User: The target is 3-hydroxyacyl-[acyl-carrier-protein] dehydratase from Dyadobacter.

Target sequence: MPLSNLYTITTLEQTPEQINCTLQIDAAHPVFQGHFPGSPVLPGVVQLEMVKAVLSKALGKAFALKEMSTCKFLEVLNPTETPQLTIQIQYKGVEPLDVNAVGKHGEKTYFKARASFQSII

Starting antibody Fv: VH: EVQLVQSGAEVKKPGASVKVSCKASGYTFTNHFIHWVRQAPGQGLEWIGGILPLIGYIIYRRKFQGRVTMTADTSTSTVYMELSSLRSEDTAVYYCARDGWGGFAYWGQGTLVTVSS VL: DVQVTQSPSSLSASVGDRVTITCRSSQSPPFPLSDDGISWYLHKPGKAPQLLIYEVSNRASGVPDRFSGSGSGTDFTLTISSLQPEDFATYYCMQEFKVPLTFGQGTKVEIK

In silico complex, binder last:
Amino acid sequence: MPLSNLYTITTLEQTPEQINCTLQIDAAHPVFQGHFPGSPVLPGVVQLEMVKAVLSKALGKAFALKEMSTCKFLEVLNPTETPQLTIQIQYKGVEPLDVNAVGKHGEKTYFKARASFQSII
Amino acid sequence: EVQLVQSGAEVKKPGASVKVSCKASGYTFTNHFIHWVRQAPGQGLEWIGGILPLIGYIIYRRKFQGRVTMTADTSTSTVYMELSSLRSEDTAVYYCARDGWGGFAYWGQGTLVTVSS
Amino acid sequence: DVQVTQSPSSLSASVGDRVTITCRSSQSPPFPLSDDGISWYLHKPGKAPQLLIYEVSNRASGVPDRFSGSGSGTDFTLTISSLQPEDFATYYCMQEFKVPLTFGQGTKVEIK
């Protein structure tokens, strides 16, 4: 998978209702040679995969997207300038797992999403 | 600046199909939902469905399932909504819309679809 | 599905009046300590809807400060503090916290 080692979870704190997670992004990852030459951009699809990875690590299960009501990419993330992203998740329920996720760093919000997930057996 | 430009008005007979286009500019096309909303004469706003091109995610309101198809062409930054088996009650103005920080902040100009025999 | 019900269905008011429109959802948003996914729109015949308020209480860009939103739980309110001639229109609330996205039935505001 060409996205291996693109990011690493560095901190993870959770309560029964919230997860706060910091991820480090490898700005030298080969994906940024093609996305985009001379102007690296963290793909939005990776930002959504980060949410799933954080949920899986915090909750000890694999998840698949069931439904999504909102998904907004509000700022472009250049990993050379911003090699770190904080993902904040509010979550509720089990099946489905309802999720409100926000990705931010400093004063910028990079994405917001509302979705529900189902566990994969 | 964000702009959504829709195709022109259509007149259709019952049982036909219509395909409305919504060309987007001024933002990263794949990264936002495009929603479709209609308003029939004398009625309120009705959400039809939405498409998030980034991951190929499509959701339809249940009452339109089986009659509506939404597609996206990333090479032209255009979303299409096709409604089949048209009935007179499908006569409406059809809007495409994109989110902002919240809500639907950007709207196309609307496309009147008239279904008459 | 989450139903969203507006009240009143219509009203008549004079320029300068304070106008209040309510929106009640059939379910609470699942995360009451975050944005609740309620937005308000103004719609005039022949024009596209215009976003006024998003996430319950945030004014959209370019919207005059006479428009304000409030609410929590299942009850939400749009207030126009001093009605202007250009404000006669139909107003809609929308919920986006659960699929399918749903609009209220609308509130027609007529200027006397």

Reply: All structures and binding effects discussed here are predicted, not measured.

User: Numbering each chain sequentially, with H: for heavy, L: for light and no prefix for the target, what does H:F33→W do?

Reply: It comes out behind the starting design, our baseline, in the prediction. In CDR-H1, phenylalanine rests against M68 and T70. Tryptophan keeps M68 and trades T70 for C71, hydrogen-bonding to its backbone, but L:E96 loses its backbone hydrogen bond to S69. The larger ring may disturb the neighboring fit.

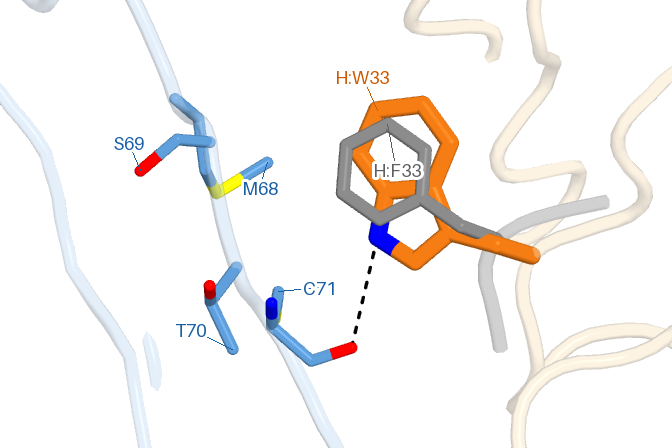
H:F33→W beside M68, T70 and C71, with the old side chain gray, the new one orange and target residues blue. Only one of the repeated predictions is pictured each time, with dashes for its possible hydrogen bonds; some don't hold up in repeat predictions, and the text doesn't count them.

User: What about H:L54→T/H:Y57→L?

Reply: The prediction puts this CDR-H2 mutant behind. H:L54 covers G44, V45 and F73, whereas the smaller, polar threonine reaches only G44. Leucine at H:57 keeps M68 but gives up tyrosine's contacts with L65 and E67 and its hydrogen bond to the M68 backbone. Either loss could matter.

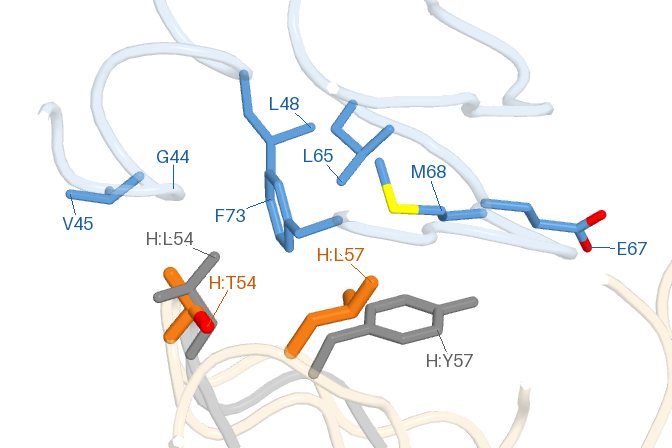
H:L54→T/H:Y57→L with G44, V45, L65, E67, M68 and F73.

User: And L:F97→Y/L:V99→E?

Reply: It comes out far behind in the prediction, with no reliable placement on the target. In the baseline's CDR-L3, L:F97 grazes S69 and R114, while L:V99 lies against E67 and S69. A glutamate beside E67 may be repelled, though the pair does not isolate that effect.

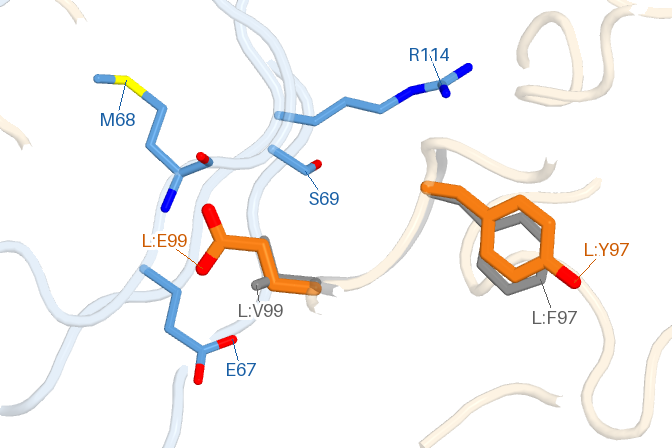
L:F97→Y/L:V99→E near E67, S69 and R114.

User: How does L:D35→E/L:E96→D fare?

Reply: It is predicted to be about level, so the baseline stays. In CDR-L1, the longer acid at L:35 moves its salt bridge from R114 to K112. In CDR-L3, L:D96 retains S69 and T70 and picks up a salt bridge and backbone hydrogen bond to R114. The exchanges may balance out.

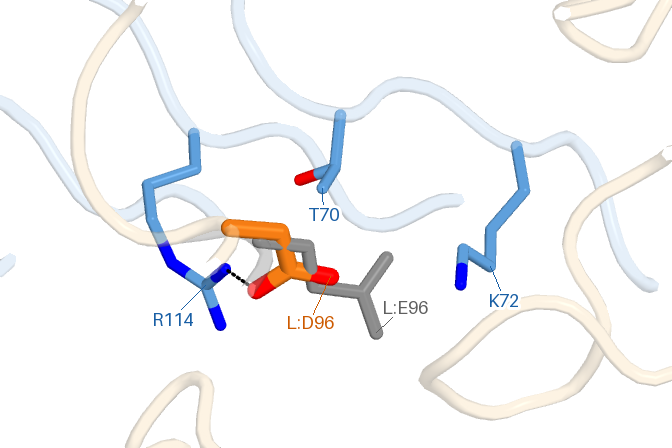
L:E96→D with T70, K72 and R114.

User: What happens with L:E96→H/L:K98→L?

Reply: This mutant lands far behind in the prediction, and its pose is uncertain. L:E96 normally contacts T70 and bonds through its backbone to S69, which L:K98 only brushes. Removing an acid near the target's basic residues is a possible cause.

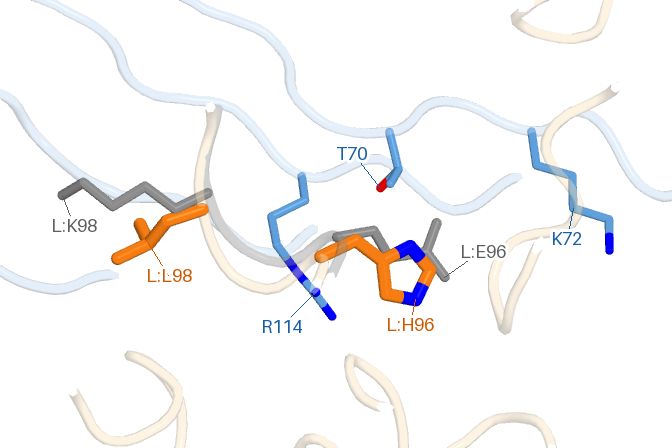
L:E96→H/L:K98→L near T70, K72 and R114.

User: And H:D99→Y/H:G103→Y?

Reply: The prediction leaves it far behind, without a dependable pose. These CDR-H3 positions sit by K72, the aspartate against it and the glycine scarcely in reach. Two bulky rings may crowd the lysine, and a complementary charge disappears too.

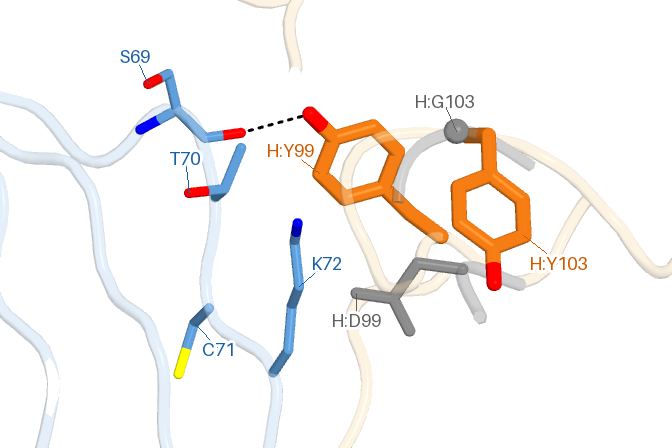
H:D99→Y/H:G103→Y alongside S69, T70, C71 and K72.

User: What does L:F31→L/L:E55→M do?

Reply: It comes out behind in the prediction. Leucine in CDR-L1 meets the same target patch as phenylalanine: Q90, Y91, K92, D98, V99 and N100. Neutral methionine in CDR-L2 loses the salt bridge to K112, although L:F97 gains contact with R114. The missing charge or the smaller side chain at L:31 could be responsible.

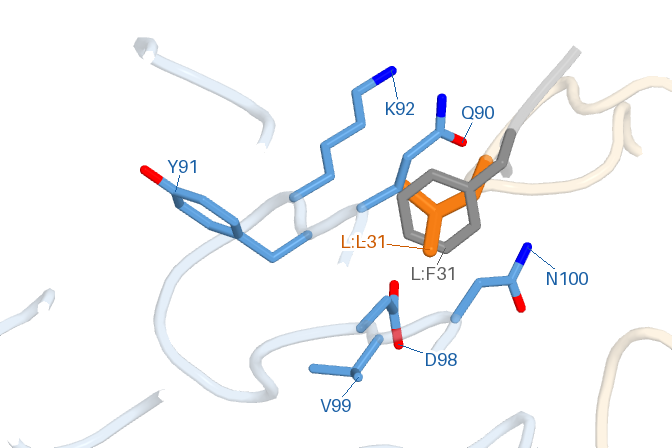
L:F31→L against target residues Q90 to K92 and D98 to N100.

User: How about H:D99→N/L:E96→K?

Reply: It falls far behind in the prediction, and no clear binding arrangement emerges. The acid touching K72 becomes neutral, and the one touching T70 becomes positive. That probably suits a surface bearing K72 and R114 poorly.

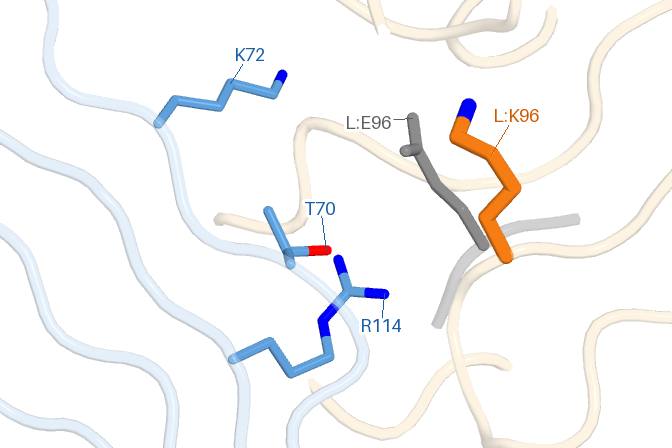
L:E96→K with T70, K72 and R114.

User: And H:G102→R/L:F31→Y?

Reply: This pair is predicted to be far behind, with no trustworthy pose to explain why. Arginine brings bulk and positive charge where a CDR-H3 glycine skims K72. Tyrosine adds a hydroxyl to the ring lying against Y91 and its neighbors. Either might be hard to accommodate.

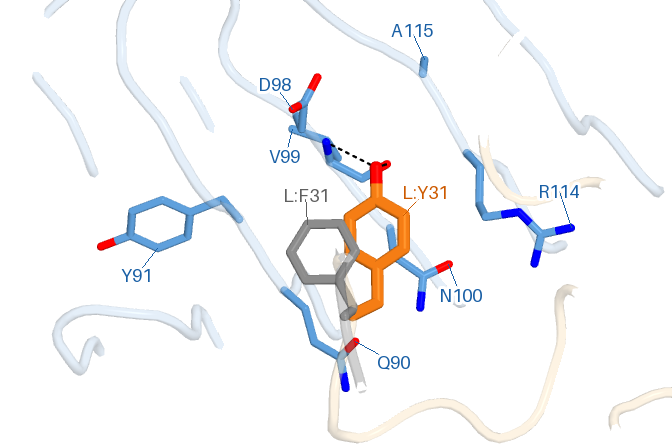
L:F31→Y near target residues Q90, Y91, D98, V99 and N100.

User: What about H:W101→E/L:F97→Y?

Reply: It comes out ahead in the prediction, and both mutations enter the baseline. In CDR-H3, tryptophan's packing against L74 and T109 gives way to a glutamate only lightly touching K72 and L74. L:Y97 grazes S69 and R114 as phenylalanine does, and L:P30 gains a backbone hydrogen bond to K92. An acid may suit the surroundings of K72, but the direct contacts explain little.

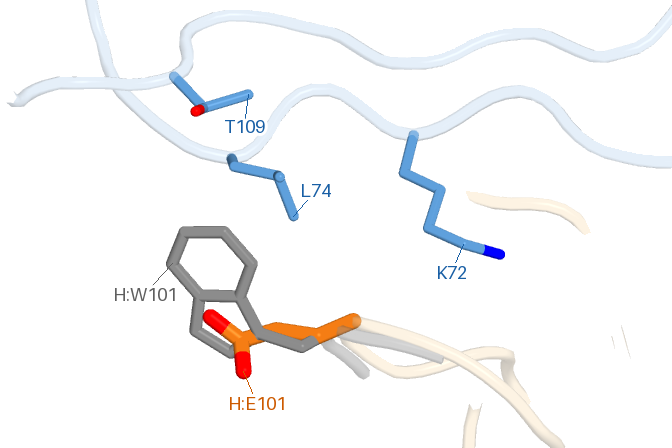
H:W101→E with K72, L74 and T109.

User: How does H:L52→F/L:L101→H compare?

Reply: The prediction places it ahead, and both mutations are kept. The CDR-H2 phenylalanine reaches M68 as well as C71. In CDR-L3, histidine turns a glancing contact with S69 into packing and a hydrogen bond to its backbone. H:I55 shifts from L48 to M68, H:Y57 leaves L65, and L:D35 loses a salt bridge to K112. Together, the gains appear to outweigh the losses.

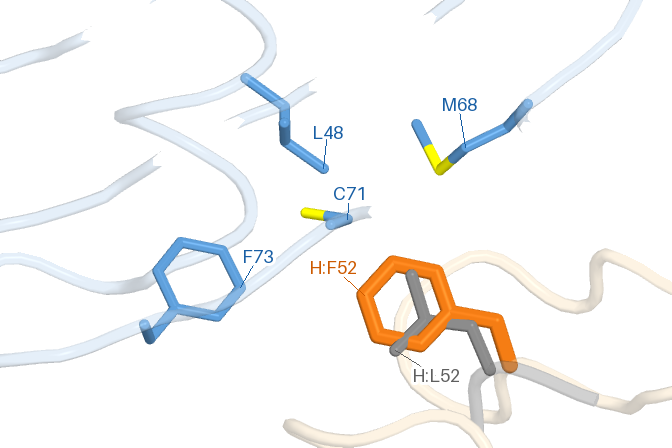
H:L52→F among L48, M68, C71 and F73.

User: And H:L54→I?

Reply: It comes out roughly even in the prediction and is not adopted. Isoleucine covers G44, V45 and F73 just as leucine does, suggesting that either hydrophobic shape fits. L:D35 loses its salt bridge to R114 at no evident cost.

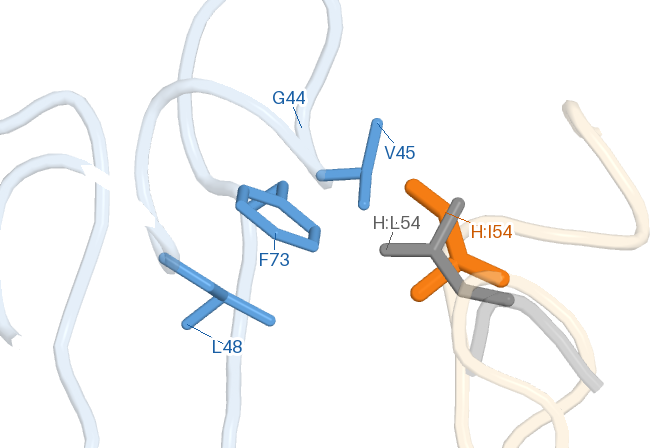
H:L54→I beside G44, V45 and F73.

User: What does H:H32→F do?

Reply: This mutant moves ahead in the prediction and becomes the baseline. The CDR-H1 histidine hardly reaches F73, whereas phenylalanine settles against K72 and L74. H:G100 gains a backbone hydrogen bond to K72, while H:I55 leaves M68. The nonpolar ring plausibly suits L74 and the hydrocarbon part of K72.

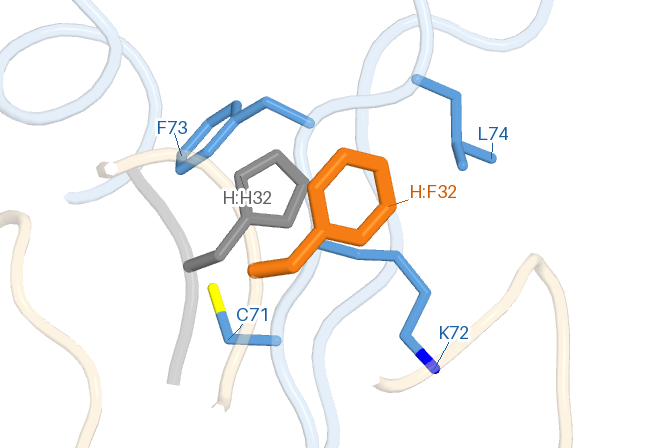
H:H32→F with K72, F73 and L74.

User: How about H:D99→Q?

Reply: It drops behind in the prediction. In this baseline, aspartate packs against K72 and forms a salt bridge with it. Glutamine only skims S69 through K72, and H:E101 loses a backbone hydrogen bond to K112. This single mutation suggests that a short, charged side chain matters here.

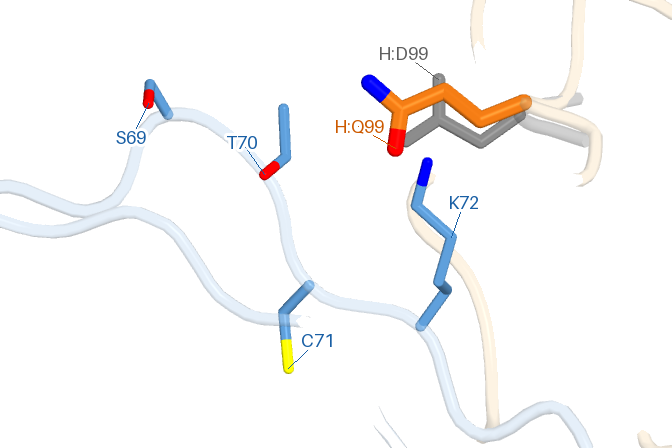
H:D99→Q alongside S69, T70, C71 and K72.

User: And L:L33→N/L:Y97→F?

Reply: The prediction is about a tie, leaving the baseline unchanged. Neither residue at L:33 in CDR-L1 makes lasting target contact, and either ring at L:97 rests on R114. The tyrosine hydroxyl seems dispensable.

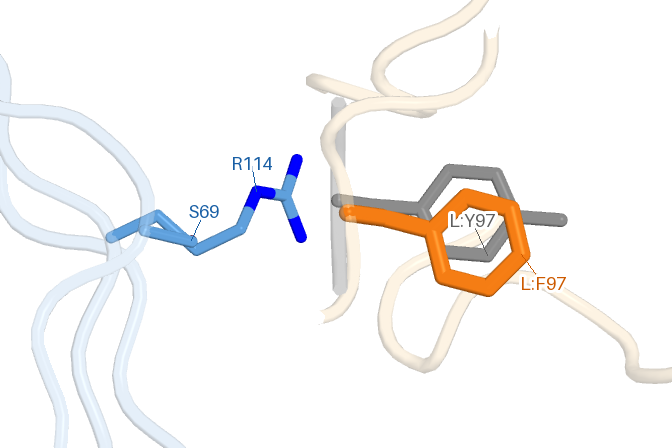
L:Y97→F near S69 and R114.

User: What happens with L:E55→Y?

Reply: It comes out about level in the prediction, so glutamate stays. A hydrogen bond replaces the salt bridge to K112, and H:E101 loses its backbone bond to that lysine. New salt bridges from L:D35 to K112 and L:D36 to R114 may compensate.

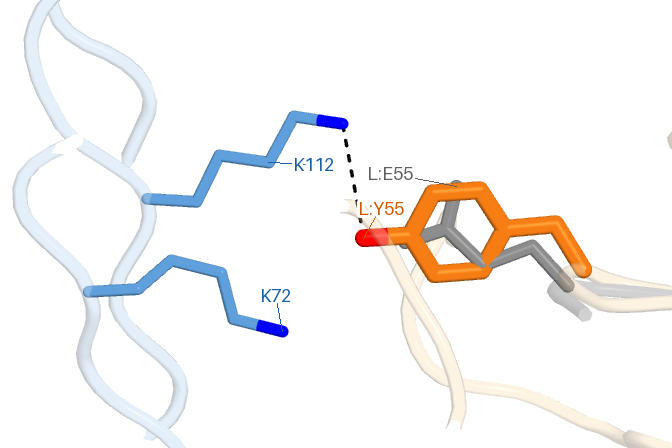
L:E55→Y with K72 and K112.

User: And H:G102→Y/L:V99→Y?

Reply: The prediction puts it far behind. H:Y102 only brushes K72 and K112, while L:Y99 keeps E67 but loses S69. H:E101 gains contact with L74 but loses its bond to K112, L:E96 leaves T70, and L:Y97 leaves R114. Added bulk at either site may displace the loops.

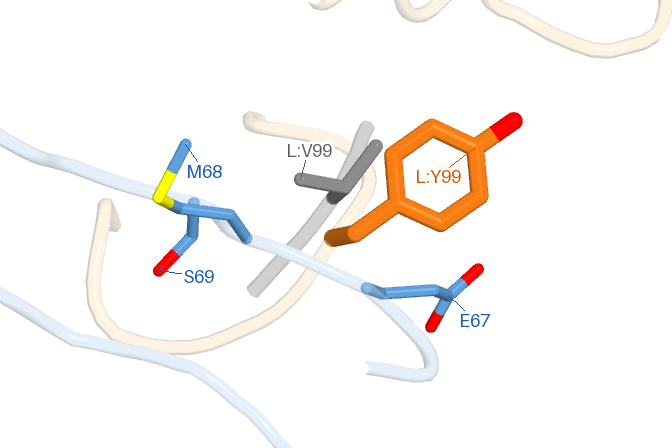
L:V99→Y beside E67, M68 and S69.

User: Which design is best overall?

Reply: The one carrying H:H32→F/H:L52→F/H:W101→E/L:F97→Y/L:L101→H comes out far ahead of the start in the prediction, with a confidently modelled interface.

Its sequence: VH: EVQLVQSGAEVKKPGASVKVSCKASGYTFTNFFIHWVRQAPGQGLEWIGGIFPLIGYIIYRRKFQGRVTMTADTSTSTVYMELSSLRSEDTAVYYCARDGEGGFAYWGQGTLVTVSS VL: DVQVTQSPSSLSASVGDRVTITCRSSQSPPFPLSDDGISWYLHKPGKAPQLLIYEVSNRASGVPDRFSGSGSGTDFTLTISSLQPEDFATYYCMQEYKVPHTFGQGTKVEIK

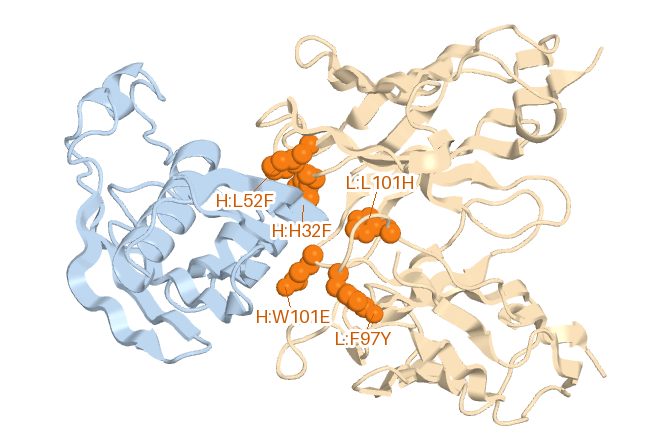
The whole final complex, with the target pale blue, the binder pale orange and side chains that differ from the start as orange spheres.

User: What does this target want from a binder?

Reply: The predictions favor aromatic rings at H:32, H:33, H:52 and H:57 along the stretch from M68 to L74, leucine or isoleucine at H:54 against G44, V45 and F73, and phenylalanine at L:31 on the patch around Y91.

Around that packing, they favor aspartate at H:99 for K72, an acid at L:96, and a salt bridge or hydrogen bond from L:55 to K112. Compact L:V99 and hydrogen-bonding L:H101 meet S69, H:E101 makes backbone hydrogen bonds to K72 and K112, and either phenylalanine or tyrosine at L:97 suits R114.

They disfavor tryptophan at H:33 and losing the acid at H:99. On the less certain evidence of paired mutations, they also disfavor smaller side chains at H:54 and H:57, bulk replacing H:G102 or H:G103, histidine or lysine at L:96, and glutamate or tyrosine at L:99.